A patch that mixes positive charges, polar side chains and aliphatic carbon poses an awkward chemical problem: a binder has to cover the nonpolar parts while compensating the polar groups for the water they lose. The target here, a bacterial RNA-binding S4 domain-containing protein, presented such a patch, formed by a helix and neighboring loops. The binder was an 85-residue minibinder.

Target sequence: MAKVFQLAREDIRLDALLKEAGIASSGGEAKHLIQSGQVRVDGAVELRRSTRLGPGMTVRVGPHELRLAGPPASPTP

Starting binder sequence: SNKEERIEEIVNEIREIFEEYGRGGDLEALADAVAEVLRRRGLPKLVDLVRIAIENLAKQGFSIDEILEAIRIILEDYFEEEEEQ

Co-folded model of the target and the binder:
């Protein structure tokens, strides 16, 4: 079952997402997971750790599945 | 740039290996040959990662071109990190 990850802003780097979601314990681990072909974004393998992800996207890494939700609506500007 | 020309040369050499070994070939022998290219070109730190990437992607049925693109991405990231250091 997919866990919802609440974005703090419009987007997040894939490596930062894996760290903030607790899937990777370090930037090096995140890099390894991504570059060794273990991470899928919206069903396709993603190899670039700097790829920006936004609301509505789904990330899968092994047993983990994350669905990204947009930040809370801001009344202004 | 000179960095992008280096990456292209490495990828092309690896492509030639894939074309020679890739059809129904021995995946371990392929990964070994790629590792030797990386070592000879001064990239021993990438050997383990690239070997794992080749194995994982090949097992998932990715094409030679897709695996070569993965290797290019690894190289691009590696050289970018060296510039920051």

All structures and binding outcomes described here came from computation, and none was measured. Each candidate carried one or more swaps in the binder and was compared with the template, the best design up to that point.

## Candidate 1: L49I, A53L, E76R, D77G

Together, L49I, A53L, E76R and D77G were expected to reduce affinity sharply, and no reliable complex was modelled. In the template, Leu49 and Ala53 of helix 3 rested on the target's Ser36. On helix 4, Glu76 paired with target Arg48, while Asp77 hydrogen-bonded to target Gln35 and paired with Arg49. Removing these acids opposite arginines plausibly hurt, although no swap was isolated.

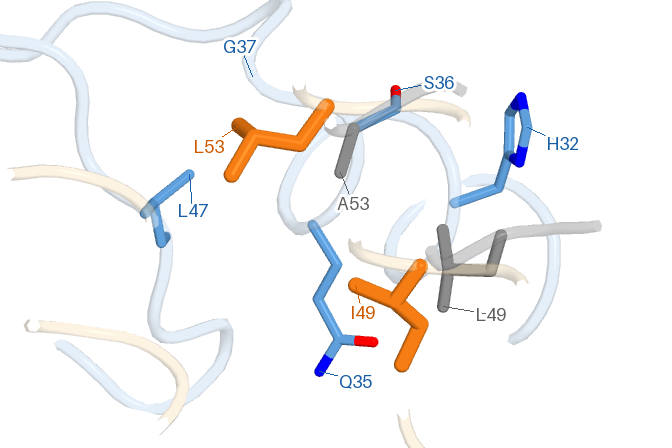
L49I and A53L near target Gln35 and Ser36, with old side chains in gray, new ones in orange and target residues in blue. Throughout, dashed lines are the polar contacts of just the one model drawn; the discussion ignores those that don't recur across predictions.

## Candidate 2: L49R, A53R, L57F, E69G

The calculation strongly disfavored L49R, A53R, L57F and E69G, leaving the binding mode uncertain. Arginines replaced nonpolar residues facing the target helix, phenylalanine enlarged the marginal Leu57, and glycine removed a salt bridge to target Arg48. The added positive charge may have been repelled by this basic site.

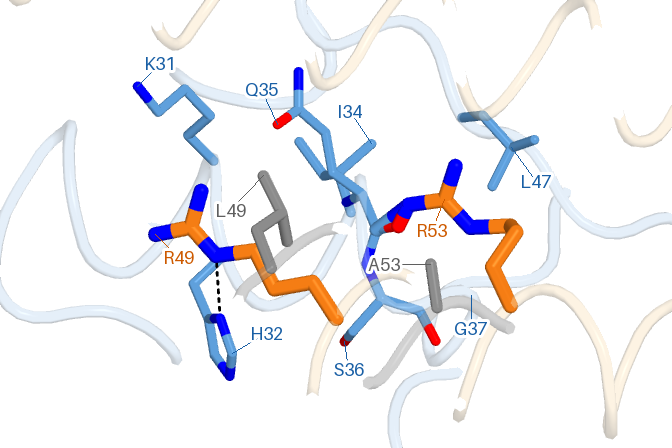
L49R and A53R near target His32, Gln35 and Ser36.

## Candidate 3: L49K, A70R, I73F, E76L

A large loss of affinity was expected from L49K, A70R, I73F and E76L, which gave no dependable pose. The binder's Ala70 and Ile73 had lain against target Leu47, so crowding there was one possible cause. Another was electrostatic, since the binder again gained bases and lost an acid.

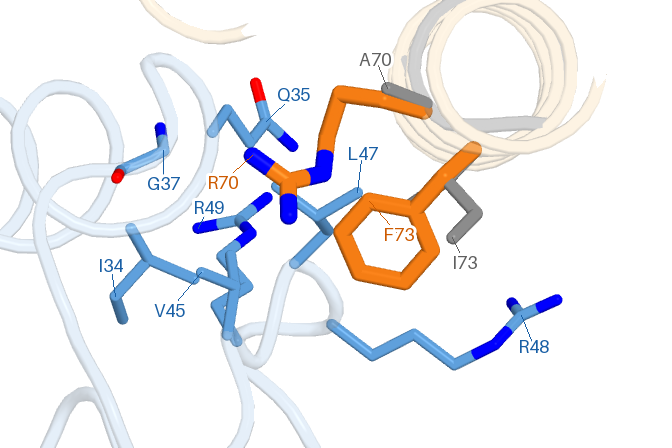
I73F and A70R, laid onto the template's pose, near target Leu47 and Arg48.

## Candidate 4: N56F, D77G

The pair N56F and D77G was heavily disfavored by the calculation, which could not place the binder with confidence. Asn56 on helix 3 had hydrogen-bonded to the backbone of target Ser36, something a phenyl ring cannot do. Glycine at 77 could not engage target Gln35 or Arg49 as aspartate had. Either loss might have sufficed.

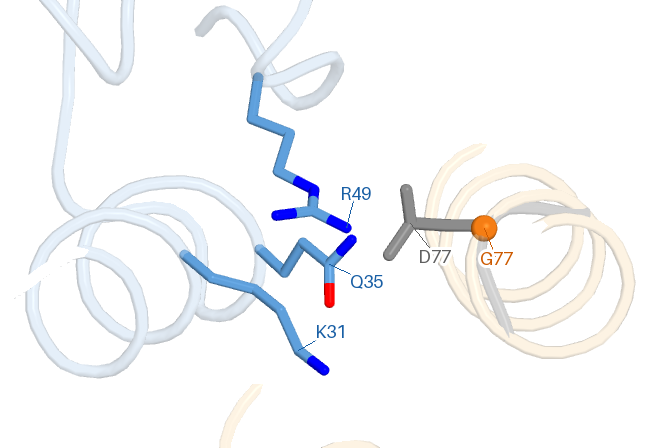
D77G, laid onto the template's pose, near target Lys31, Gln35 and Arg49.

## Candidate 5: K45E

K45E was expected to leave affinity essentially unchanged, and the template was kept. Neither lysine nor glutamate at this helix 3 position made lasting contact with the target, suggesting that negative charge away from the interface offered little.

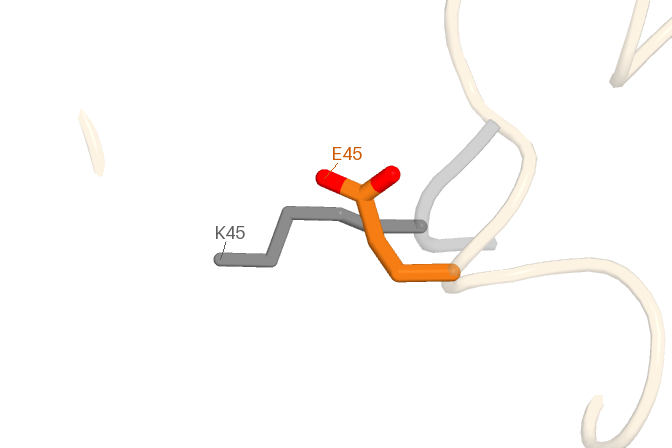
K45E, with no target residue close enough to be drawn.

## Candidate 6: L49V, E81D

Combining L49V with E81D was expected to reduce affinity greatly. Yet valine still sat against target Gln35 and Ser36, and aspartate on helix 4 still paired with target Lys31 and Arg49. Elsewhere, the binder's Gln60 lost its hydrogen bond to the backbone of target Gly37. The shorter side chains may have shifted the binder, but the contacts did not explain so large a penalty.

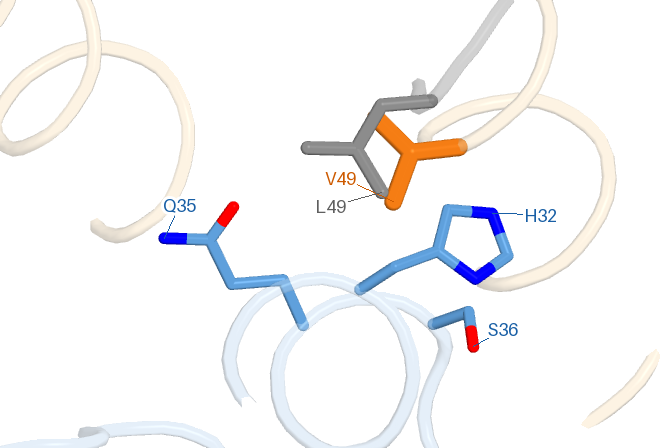
L49V near target His32, Gln35 and Ser36.

## Candidate 7: N12A, P44G, I73T, D77Q

N12A, P44G, I73T and D77Q were strongly disfavored as a set, and no credible complex emerged. Asn12 and Pro44 had made no stable target contact, so the helix 4 swaps were the likelier causes. Threonine offered less nonpolar surface to target Leu47, and glutamine lacked the charge to pair with target Arg49.

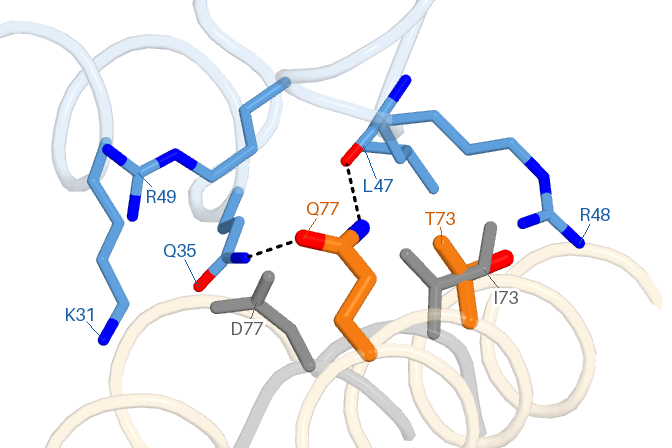
D77Q and I73T near target Gln35, Leu47, Arg48 and Arg49.

## Candidate 8: A70V

A70V alone was expected to reduce affinity severely, and the pose became unreliable. Alanine's methyl group had met target Leu47. Valine branches next to the backbone, which may have suited both this close approach and the binder's helix poorly.

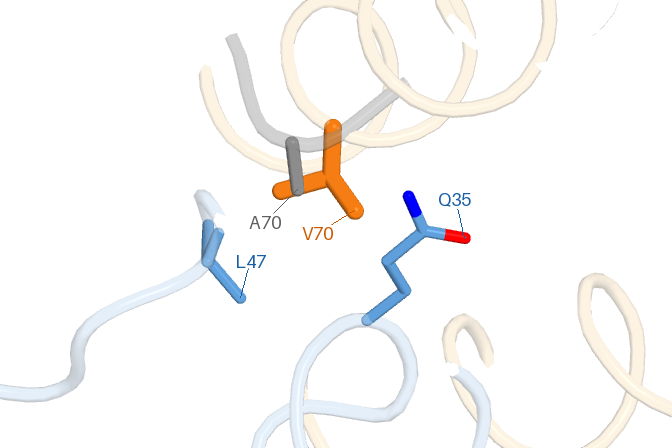
A70V near target Gln35 and Leu47.

## Candidate 9: A70F, D77E

The calculation disfavored A70F with D77E. Phenylalanine maintained contact with target Leu47, but the longer acid at 77 turned from target Gln35 and Arg49 to Arg48. The binder's Glu69 lost its salt bridge to that arginine, while Leu57 settled against target Val45. The interface apparently rearranged at a net cost. Because this pair fared less badly than A70V, bulk alone could not account for position 70.

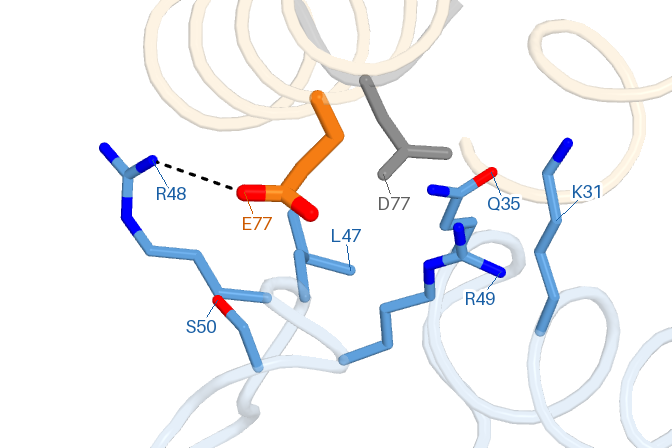
D77E near target Gln35, Arg48 and Arg49.

## Candidate 10: A70M

With A70M, a steep fall in affinity was expected. Methionine still touched target Leu47, but the binder's neighboring Glu69 no longer paired with target Arg48. The side chain may have displaced helix 4, although the contacts only partly explained the result.

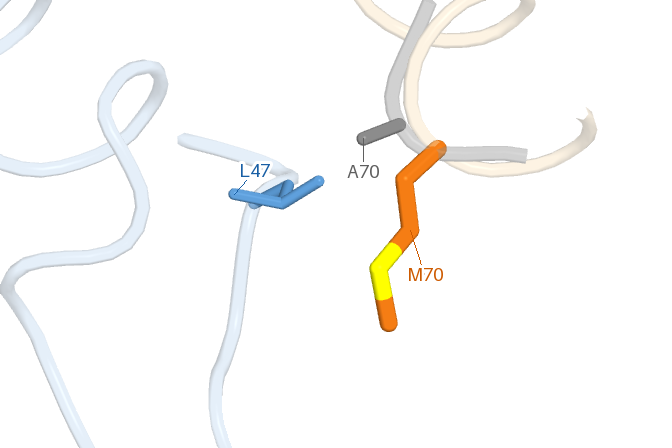
A70M near target Leu47.

## Candidate 11: D77P

D77P was strongly disfavored by the calculation and yielded no trustworthy pose. It removed the carboxylate that had engaged target Gln35 and Arg49. Proline also lacks the backbone NH needed within a helix, so lost contacts could not be separated from distortion of helix 4.

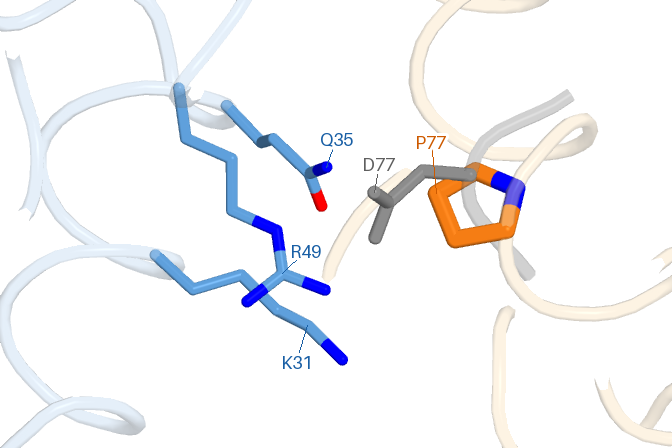
D77P, laid onto the template's pose, near target Lys31, Gln35 and Arg49.

## Candidate 12: N56T

N56T was expected to reduce affinity. Threonine only grazed target Ser36 and Gly37, without asparagine's hydrogen bond to the Ser36 backbone, and the binder's Gln60 lost its bond to Gly37. The hydroxyl probably lacked the reach of the amide, so polarity alone seemed insufficient.

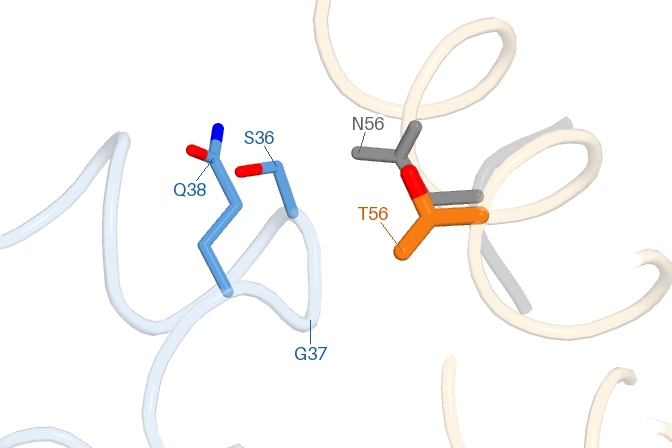
N56T near target Ser36, Gly37 and Gln38.

## Candidate 13: A53P, I73L, D77P, E81M

The combination of A53P, I73L, D77P and E81M was heavily disfavored, with no convincing binding mode. Prolines entered both interface helices, leucine reshaped the contact with target Leu47, and methionine removed the charge facing target Lys31 and Arg49. D77P had been very costly alone, so little could be inferred about the others.

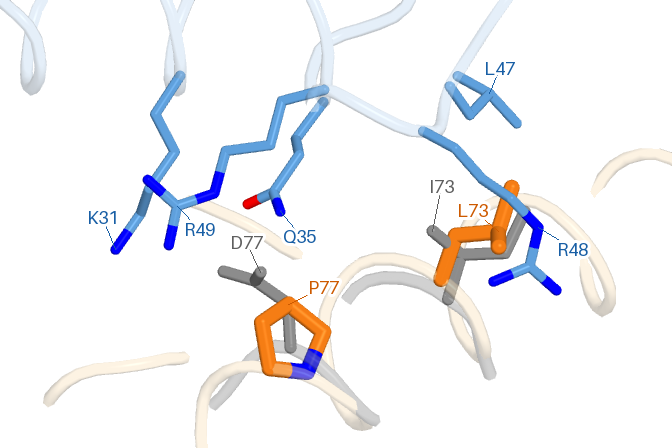
I73L and D77P, laid onto the template's pose, near target Gln35, Leu47, Arg48 and Arg49.

## Candidate 14: Q60M

Q60M was expected to enhance affinity, and this candidate became the template. Glutamine on helix 3 had hydrogen-bonded to target Arg40 and the Gly37 backbone, whereas methionine only brushed these residues and Val45. The contacts did not explain the gain. Possibly the glutamine's bonds had scarcely repaid the cost of stripping water from its amide.

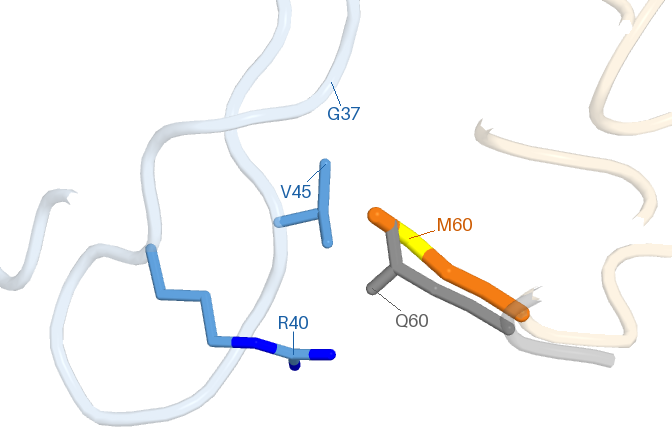
Q60M near target Gly37, Arg40 and Val45.

## Candidate 15: A53L, E83A

The calculation favored A53L with E83A, and both were carried forward. In the current template, Ala53 hardly reached target Gln35 and Ser36, while leucine packed against Ser36. Position 83 made no steady contact before or after, so better filling at 53 was the likelier, though unproven, source of the gain. The design advanced despite losing the salt bridge between binder Glu69 and target Arg48. A53L had also appeared in candidate 1, where the accompanying swaps may have masked its effect.

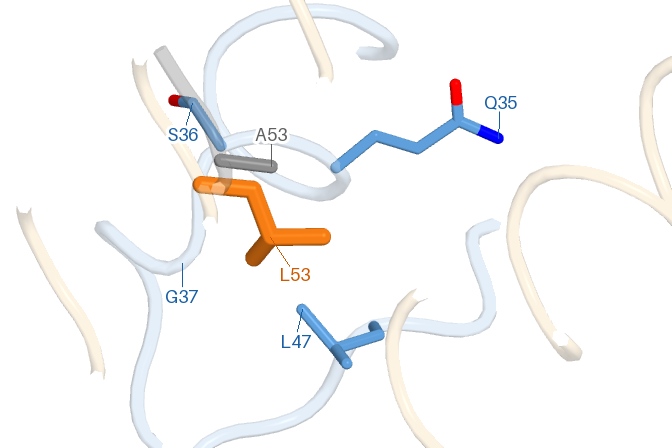
A53L near target Gln35, Ser36 and Gly37.

## Candidate 16: L49V, V50I, I52D, E55Q

L49V, V50I, I52D and E55Q were together expected to enhance affinity, and all entered the template. Ile52 had only skimmed target His32 and Ser36, whereas aspartate hydrogen-bonded to His32. Valine at 49 kept the contacts with target Gln35 and Ser36 and added His32. Positions 50 and 55 stayed off the interface, and binder Glu76 lost its pairing with target Arg48. Engaging the histidine was a plausible explanation, but no swap could be credited alone. The contrast with candidate 6 suggested that the effect of L49V depended on its accompanying residues.

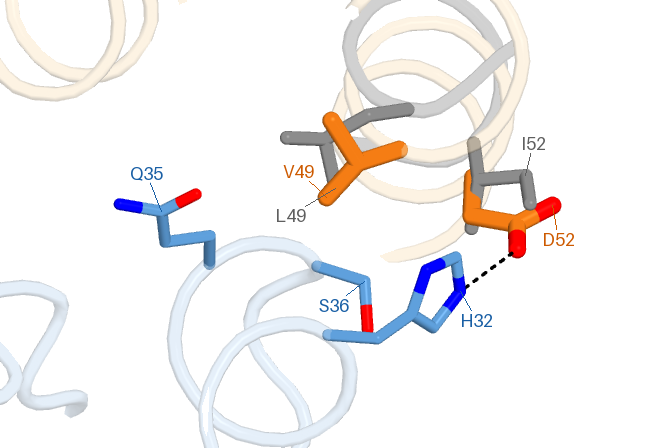
L49V and I52D near target His32, Gln35 and Ser36.

## Candidate 17: A70V

On the updated template, A70V was again strongly disfavored and gave no reliable pose. Ala70 now made only glancing contact with target Leu47, yet this did not seem to mean that there was usable room for a branched side chain.

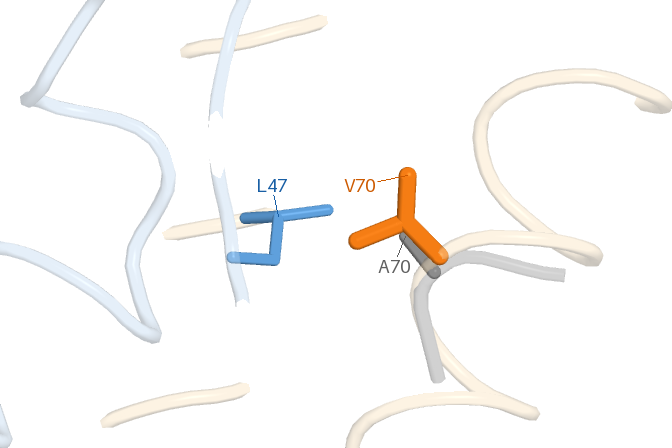
A70V near target Leu47.

## Candidate 18: L53E, E76Q

L53E with E76Q was expected to reduce affinity drastically, and the binder's placement became uncertain. Glu76 no longer had a steady target partner, which pointed to position 53. There, a carboxylate replacing leucine against target Ser36 would probably have been partly buried without a compensating charge.

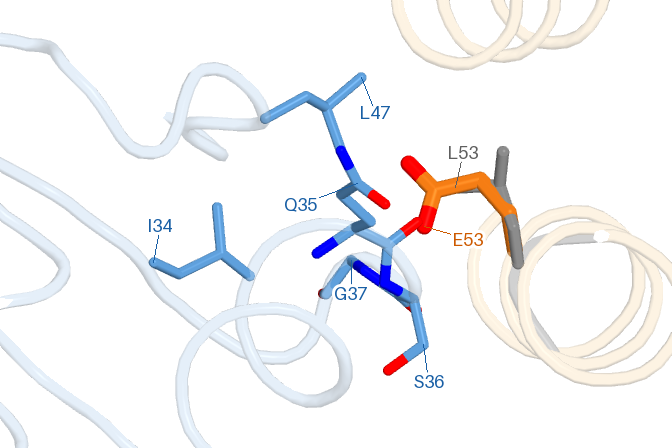
L53E, laid onto the template's pose, near target Gln35, Ser36 and Gly37.

## Candidate 19: N56Q, I73R, I74L, E76R

The calculation strongly disfavored N56Q, I73R, I74L and E76R, finding no dependable complex. Glutamine lengthened the amide that had bonded to target Ser36, and leucine altered the shape resting on target Gln35. Arginines at 73 and 76 probably brought like charges near target Arg48, but the individual effects were unresolved.

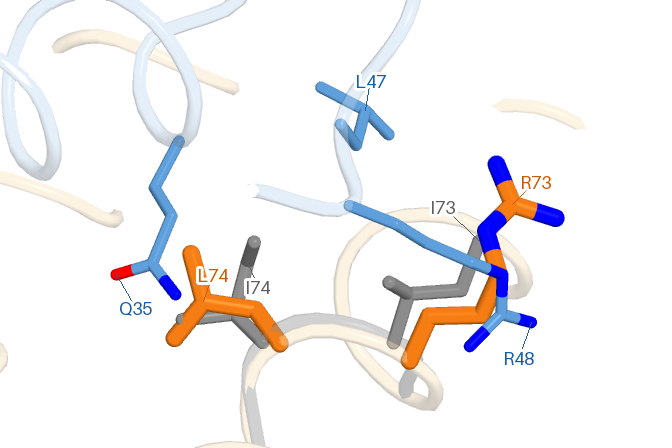
I73R and I74L, laid onto the template's pose, near target Gln35, Leu47 and Arg48.

Candidate 16 was the best design overall. Carrying L49V, V50I, I52D, A53L, E55Q, Q60M and E83A, it was favored far above the starting binder, and its interface was predicted with confidence.

Final binder sequence: SNKEERIEEIVNEIREIFEEYGRGGDLEALADAVAEVLRRRGLPKLVDVIRDLIQNLAKMGFSIDEILEAIRIILEDYFEEEAEQ

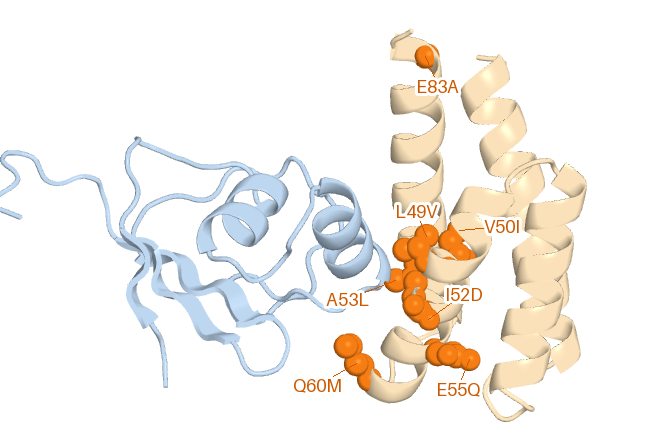
The final complex, with the target in pale blue, the binder in pale orange and side chains that differ from the start as orange spheres.

On helix 3, the predictions favored aliphatic side chains, Val49 and Leu53, against the target helix around Ser36, together with Asp52 bonding to target His32 and the amide of Asn56 reaching the Ser36 backbone. Methionine was preferred to glutamine at 60, and the loop residue Phe62, never varied, covered target Val45. On helix 4, they favored keeping alanine at 70, Ile73 against target Leu47 and Arg48, and Ile74 against target Gln35. The acids Asp77 and Glu81 completed the interface, the former engaging target Gln35 and Arg49 and the latter Lys31 and Arg49. Salt bridges to target Arg48 appeared dispensable.

The predictions argued against replacing Ala70 or Asn56 and against proline at 77. Less directly, because the swaps came in groups, they also argued against adding positive charge at the interface, placing a charge at 53, or changing the length or charge of the acids at 77 and 81.